Shaping a nanobody against an HpaII family restriction endonuclease

The target, from an HpaII family restriction endonuclease of Sphingobacteriaceae, has the sequence: MYIFVTMLQGLKALYIVIRNGEAICFETNLRAFVRKFEEIEGESRNFDFFYRKFKRERLFKLTLSGKEYTFQKLL

The starting nanobody has the sequence: EVQLVESGGGLVQAGESLRLSCAASGSIFSALLMGWYRQPPGKQREGVAAIIVNRYPIYAESVKGRFAISKANAKNTVYLQMNSLRPEDTAVYYCKVAFIGREYWGQGTQVTVSS

Folding the sequences together gives this model.
């Protein structure tokens, strides 16, 4: 029995959130990204919001808890 | 505007090593991503390795343990050390540097690995 081998695959995406010119967090998987950001910002939006938003825009801003965040998909 | 020039590609045999260089015409210190992508023959461009926010290297699973990304900030240069090369690593390799809202690509350098 084996494990299917993760075949030769490149990076699929990189999701990053920036505030005051600095990266707050980043992940290569959108669900992981949303989960990580939710731990940092309690007023974050859910996965479906980010999924639909990133389908339309590679770069966007949200104001949450009075803080402005810039979100960017780098792939 | 930043221009990126890749070098170091060539023809090698499986198991050999190559080191790619990407020289930037301007500062890359504030880049969100500095990395390498590749386009194998007949396939879509795929990510290979990147340095995130000037600190954190990440790698595609297919190259972990074989490739190493590094940078020399004083030279505005990003490197990709490619060891234990395989025929499936054959591709045009592109350098990418991304900032908030802007990204730049090099023209590419060919890497061909024969068996």
């Amino acid at each position: 029995m084996y494990i299917f081998v993760t075949m030769l695959q490149g990076l699929k995406a990189l999701y990053i959130v920036i505030r005051n010119g600095e990266a707050i967090c980043f992940e290569t998987n959108l669900r992981a990204f949303v989960r990580k950001f939710e731990e940092i910002e309690g007023e974050s939006r859910n996965f479906d919001f980010f999924y639909r938003k990133f389908k339309r825009e590679r770069l966007f801003k949200l104001t949450l808890s009075g803080k402005e965040y810039t979100f960017q998909k780098l792939l | 505007e930043v221009q990126l020039v890749e070098s170091g590609g060539g023809l090698v045999q499986a198991g050999e090593s190559l080191r790619l260089s990407c020289a930037a015409s301007g500062s890359i210190f504030s880049a969100l991503l500095m990395g390498w992508y590749r386009q194998p023959p007949g396939k879509q461009r795929e990510g290979v390795a990147a340095i995130i926010v000037n600190r954190y290297p990440i790698y595609a699973e297919s190259v972990k343990g074989r490739f190493a990304i590094s940078k020399a900030n004083a030279k505005n240069t990003v490197y990709l050390q490619m060891n234990s090369l395989r025929p499936e690593d054959t591709a045009v390799y592109y350098c990418k540097v991304a900032f908030i809202g802007r990204e730049y690509w090099g023209q590419g350098t060919q890497v061909t690995v024969s068996s």

Numbering runs sequentially along each chain, without an antibody scheme. The site is largely nonpolar, including target strand residues L14, I16, I18, A23, F26 and Q72 and loop residues L11, L74 and L75. All structures and effects on binding are computed, not measured. Each candidate mutates the template, the best nanobody so far, and is compared with it.

The first candidate changes I to T at position 52, in CDR2, and its predicted engagement of the target is reduced. I52 rests against target L14 and F26, whereas the mutant cannot be placed reliably. Threonine is probably too small and polar for these greasy neighbors.

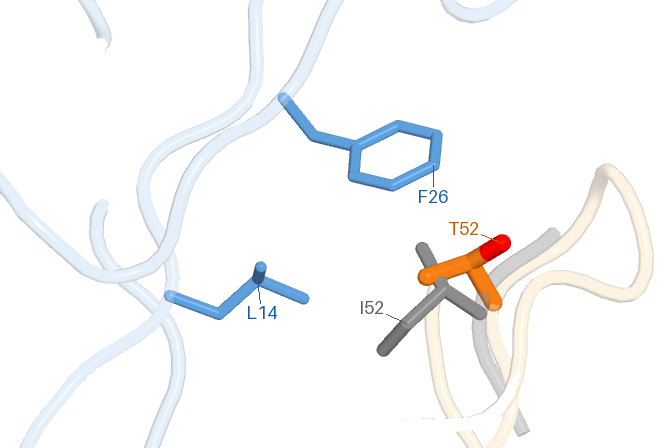
I to T at position 52 beside target L14 and F26, with the old side chain gray, the new one orange and target residues blue. Here and below, any dashes link polar atoms that lie close in one sampled model; the text follows the consensus of the predictions, so the two can differ.

There is reason to expect that I to M at position 52 weakens binding. Again no dependable complex emerges. Methionine is nonpolar but flexible and unbranched, so shape may matter too.

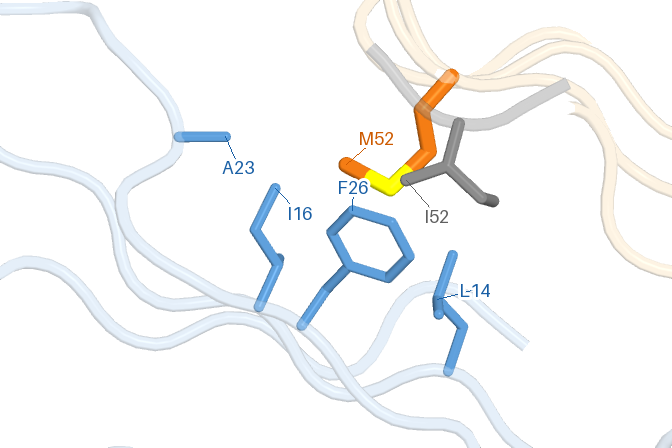
I to M at position 52, with target L14, I16, A23 and F26.

With L to H at position 33, in CDR1, predicted binding is impaired. L33 lies against target L74, and the mutant has no reliable binding mode. A polar ring plausibly suits this leucine-rich patch poorly.

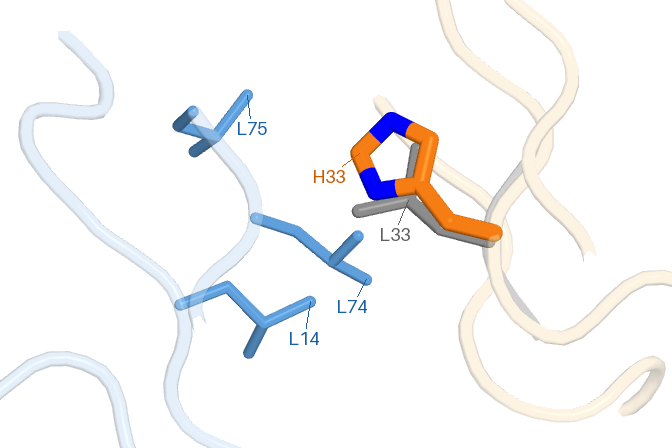
L to H at position 33, with target L14, L74 and L75.

The computed effect of N to S at position 54, in CDR2, is neutral. Neither side chain makes lasting contact with the target, and the starting sequence remains the template.

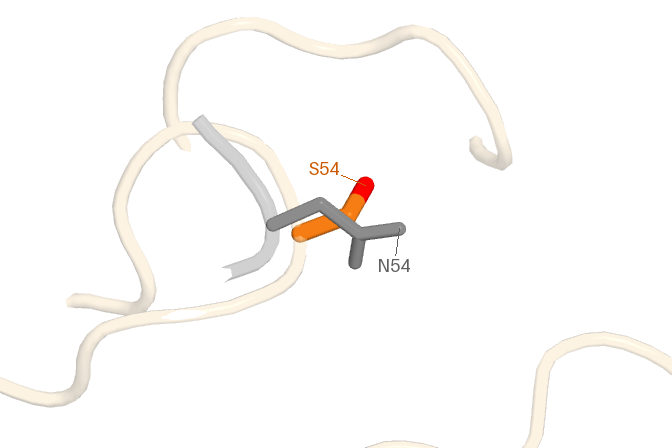
N to S at position 54, with no target residue near enough to draw.

The next candidate combines L to F at position 33, P to L at position 57 and I to Y at position 58, and the modelled interaction is stronger. The nanobody shifts on the target. F33 meets target L11, L14 and L75 in place of L74, and Y58 extends its predecessor's contact with target L11 to M7 and G10.

Where P57 has no steady contact, L57 lies against target Y2 and F4 and forms backbone hydrogen bonds with I3 and V5. Unlike proline, leucine has an amide hydrogen to donate, which may permit this strand-like pairing. Nanobody R55 adds a backbone bond to target I3, and I51 reaches target Y2, while I52 loses target L14. This comparison cannot divide the credit, and all three mutations enter the template.

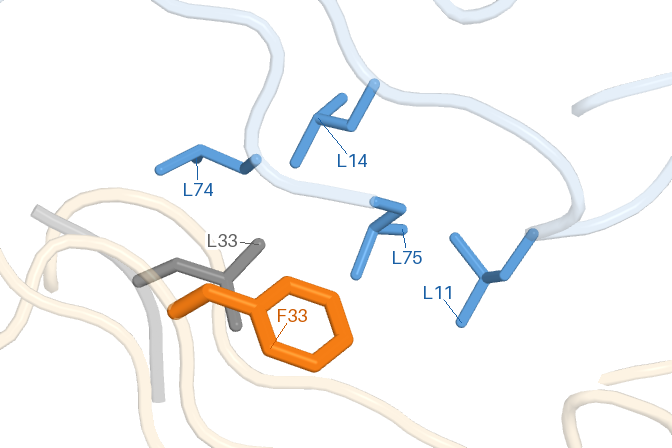
L to F at position 33, with target L11, L14, L74 and L75.

Changing I to S at position 52 greatly reduces predicted engagement. I52 now sits against target M7 and F26, and with serine the complex cannot be modelled convincingly. So small a side chain probably leaves that surface uncovered.

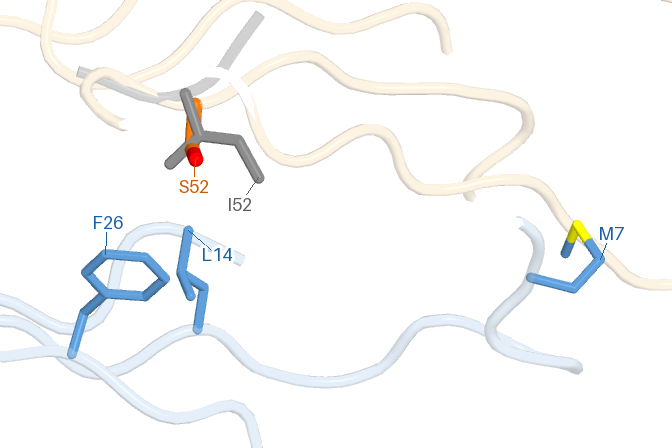
I to S at position 52, with target M7, L14 and F26.

On this template, N to S at position 54 is expected to make binding neither stronger nor weaker. Both residues only graze target Y2, and the mutation is set aside.

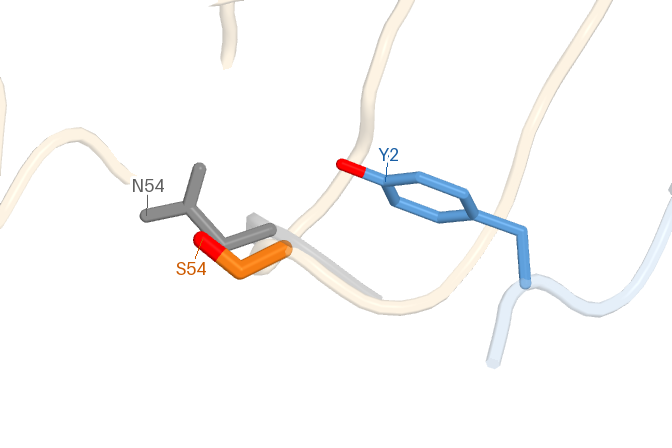
N to S at position 54, with target Y2.

With E to G at position 103, in CDR3, predicted binding is improved. Glycine gives up a salt bridge to target R58, while nanobody F33 loses target L14 and nanobody Y58 loses target G10. These losses do not explain the gain, but the salt bridge appears dispensable. G103 joins the template.

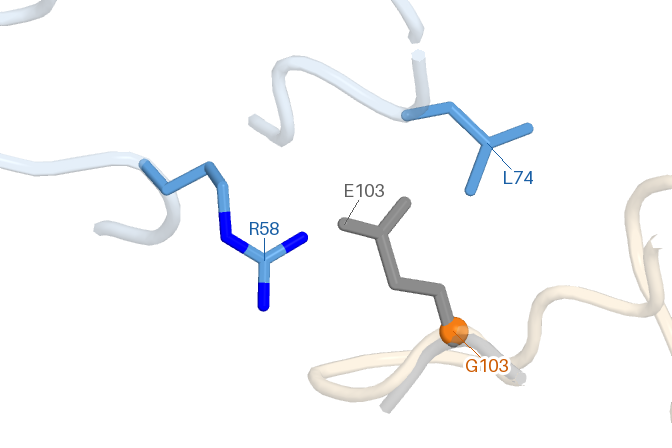
E to G at position 103, with target R58 and L74.

The computed effect of Y to V at position 59, in CDR2, is neutral. Tyrosine leans on target F4, which valine only brushes, and nanobody I52 gains target L8. The ring seems inessential, but the template keeps it.

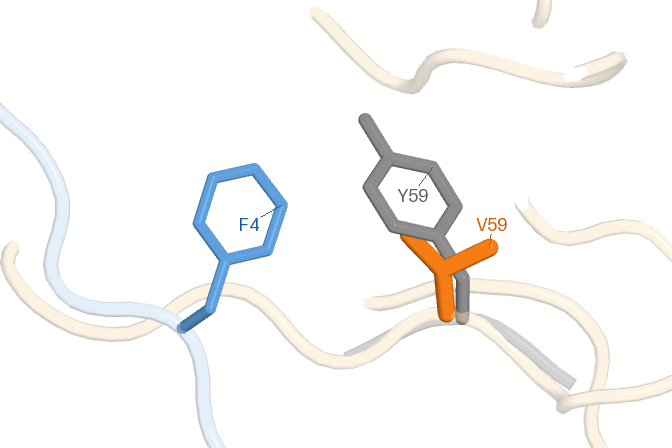
Y to V at position 59, with target F4.

Together, I to M at position 52 and Y to W at position 58 make the modelled interaction much weaker. In the template, I52 meets target F26 and Y58 meets target L8 and L11, but the mutant yields no trustworthy placement. Methionine has already fared poorly alone, so tryptophan cannot be judged separately.

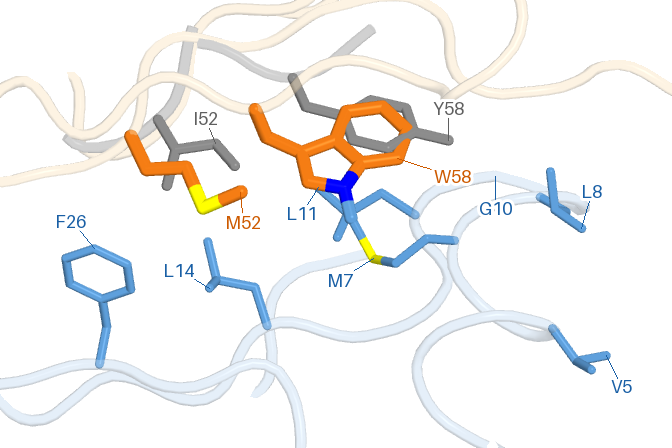
I to M at position 52 and Y to W at position 58, with nearby target residues including L8, L11, L14 and F26.

Changing V to A at position 53, in CDR2, leaves predicted engagement comparable to the template's. Valine's contact with target A23 fades to a light touch, which suggests that it contributes little. V53 stays.

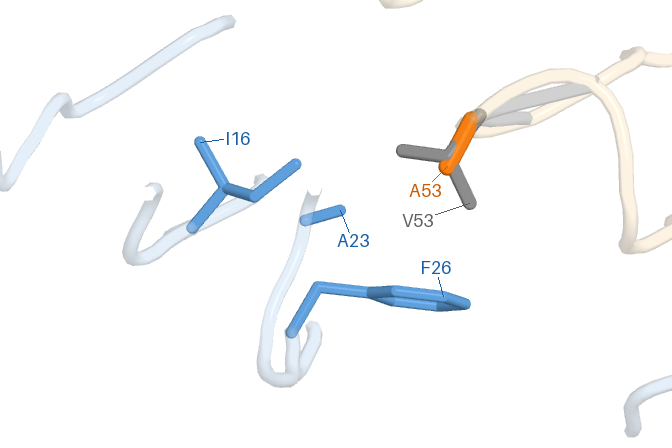
V to A at position 53, with target I16, A23 and F26.

L to Y at position 57 is expected to weaken binding. Tyrosine keeps target Y2 but loses F4 and the backbone bonds to I3 and V5. Nanobody I51 and R55 also lose their holds on target Y2 and I3, although I52 regains target L14. The bulkier ring probably pushes the paired backbones out of line, and leucine is retained.

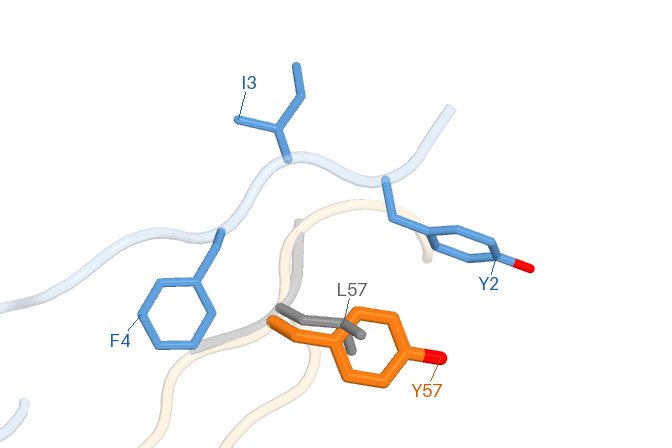
L to Y at position 57, with target Y2, I3 and F4.

With F back to L at position 33, predicted binding is severely impaired. Phenylalanine presses against target L11, L74 and L75, whereas leucine only skims these and L14. Nanobody A50 loses target L11, and Y37 gains target L75. This reversal isolates the value of F33 in the present template, where a large nonpolar ring apparently fills a space that leucine cannot.

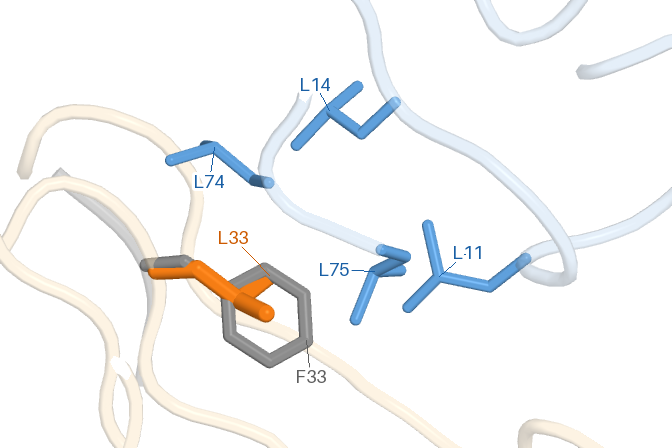
F to L at position 33, with target L11, L14, L74 and L75.

The computed effect of R to S at position 102, in CDR3, is favorable. Either residue makes only glancing contact with target Q72, though nanobody F33 recovers target L14. Removing a positive charge near target R58 might help, but the contacts do not establish a cause. S102 is carried forward.

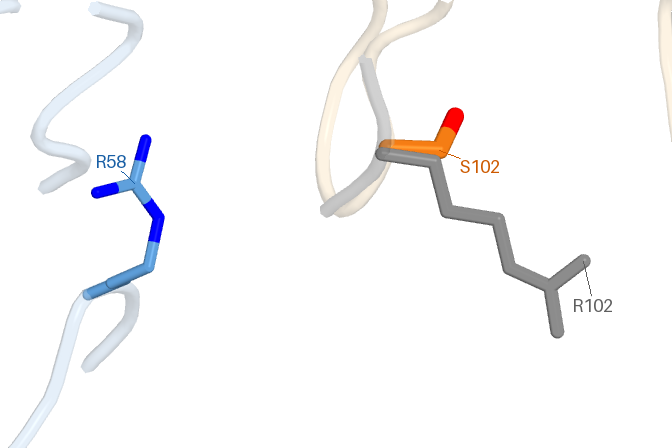
R to S at position 102, with target R58.

Combining L to R at position 32, in CDR1, with S to D at position 102 makes the modelled interaction much weaker. R32 keeps leucine's contact with target L74, adds I18 and forms a hydrogen bond to Q72, while D102 has no lasting contact. Nanobody G101 loses its backbone bond to target Q72, and V53 loses target F26. A charge among nonpolar residues may be costly, but neither mutation can be blamed alone, and both are dropped.

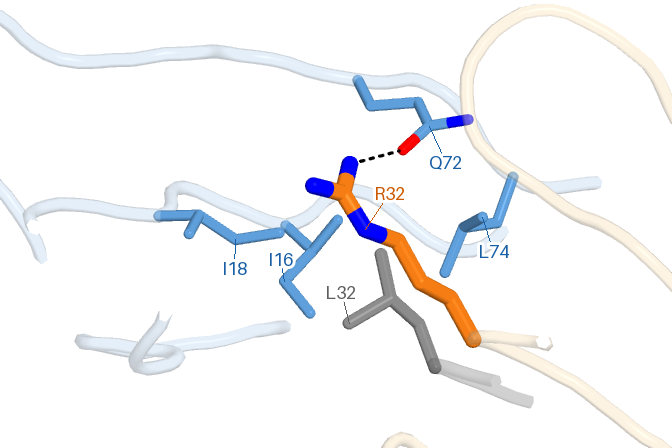
L to R at position 32, with target I16, I18, Q72 and L74.

Changing Y to R at position 58, in CDR2, greatly reduces predicted engagement. Arginine trades target G10 and L11 for M7. Nanobody I51, R55 and Y56 lose their contacts with target Y2, I3 and V5, respectively. The tyrosine ring, which is kept, probably helps seat this whole stretch of CDR2.

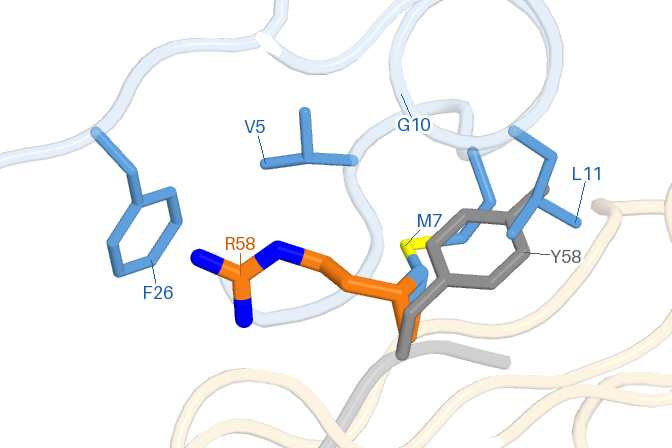
Y to R at position 58, with target V5, M7, G10, L11 and F26.

F to S at position 29, in CDR1, together with N to S at position 54, is expected to strengthen binding. Position 29 has no steady target contact before or after, and position 54 still grazes target Y2, so the contacts offer no explanation. The neutrality of S54 in earlier templates points toward S29, which is never tested alone. Both enter the template.

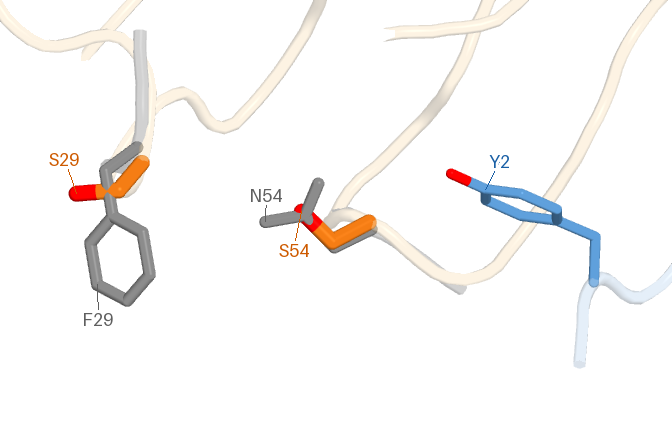
F to S at position 29 and N to S at position 54, with target Y2.

With I to R at position 52, predicted binding is severely impaired. Isoleucine fits against target L14 and F26, while arginine gives no credible complex. A long, charged side chain presumably suits this spot in neither shape nor polarity.

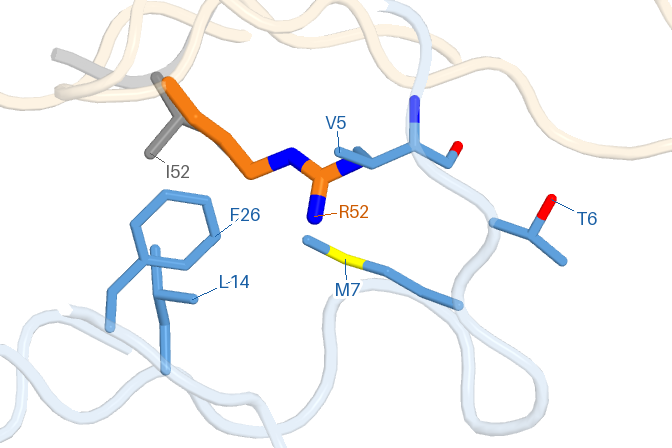
I to R at position 52, overlaid on the template's pose, with target V5, T6, M7, L14 and F26.

The best design is the template carrying S29, F33, S54, L57, Y58, S102 and G103. Its complex is modelled with confidence, and its predicted binding is far better than that of the starting nanobody.

Its sequence is: EVQLVESGGGLVQAGESLRLSCAASGSISSALFMGWYRQPPGKQREGVAAIIVSRYLYYAESVKGRFAISKANAKNTVYLQMNSLRPEDTAVYYCKVAFIGSGYWGQGTQVTVSS

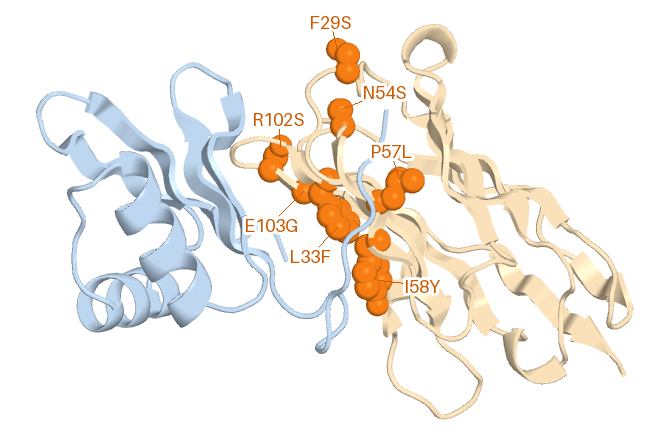
The final complex, with the target pale blue, the nanobody pale orange and side chains that differ from the start as orange spheres.

The predictions favor a closely fitted nonpolar interface supported by backbone hydrogen bonds. They favor phenylalanine at nanobody position 33 against target L11, L14 and L75, and isoleucine at 52 against target L14 and F26. They prefer leucine at 57, where CDR2 pairs with the backbone of target I3 and V5, and tyrosine at 58 over target M7, G10 and L11. Nanobody L32 and I100 cover target I18, while the backbones of F99 and G101 bond to target Q72.

Smaller residues are tolerated at 53, 54 and 59, and small uncharged ones are preferred to the original charges at 102 and 103. The predictions disfavor histidine or leucine at 33, every replacement tried at 52, tyrosine at 57, arginine at 58, and the pairing of arginine at 32 with aspartate at 102.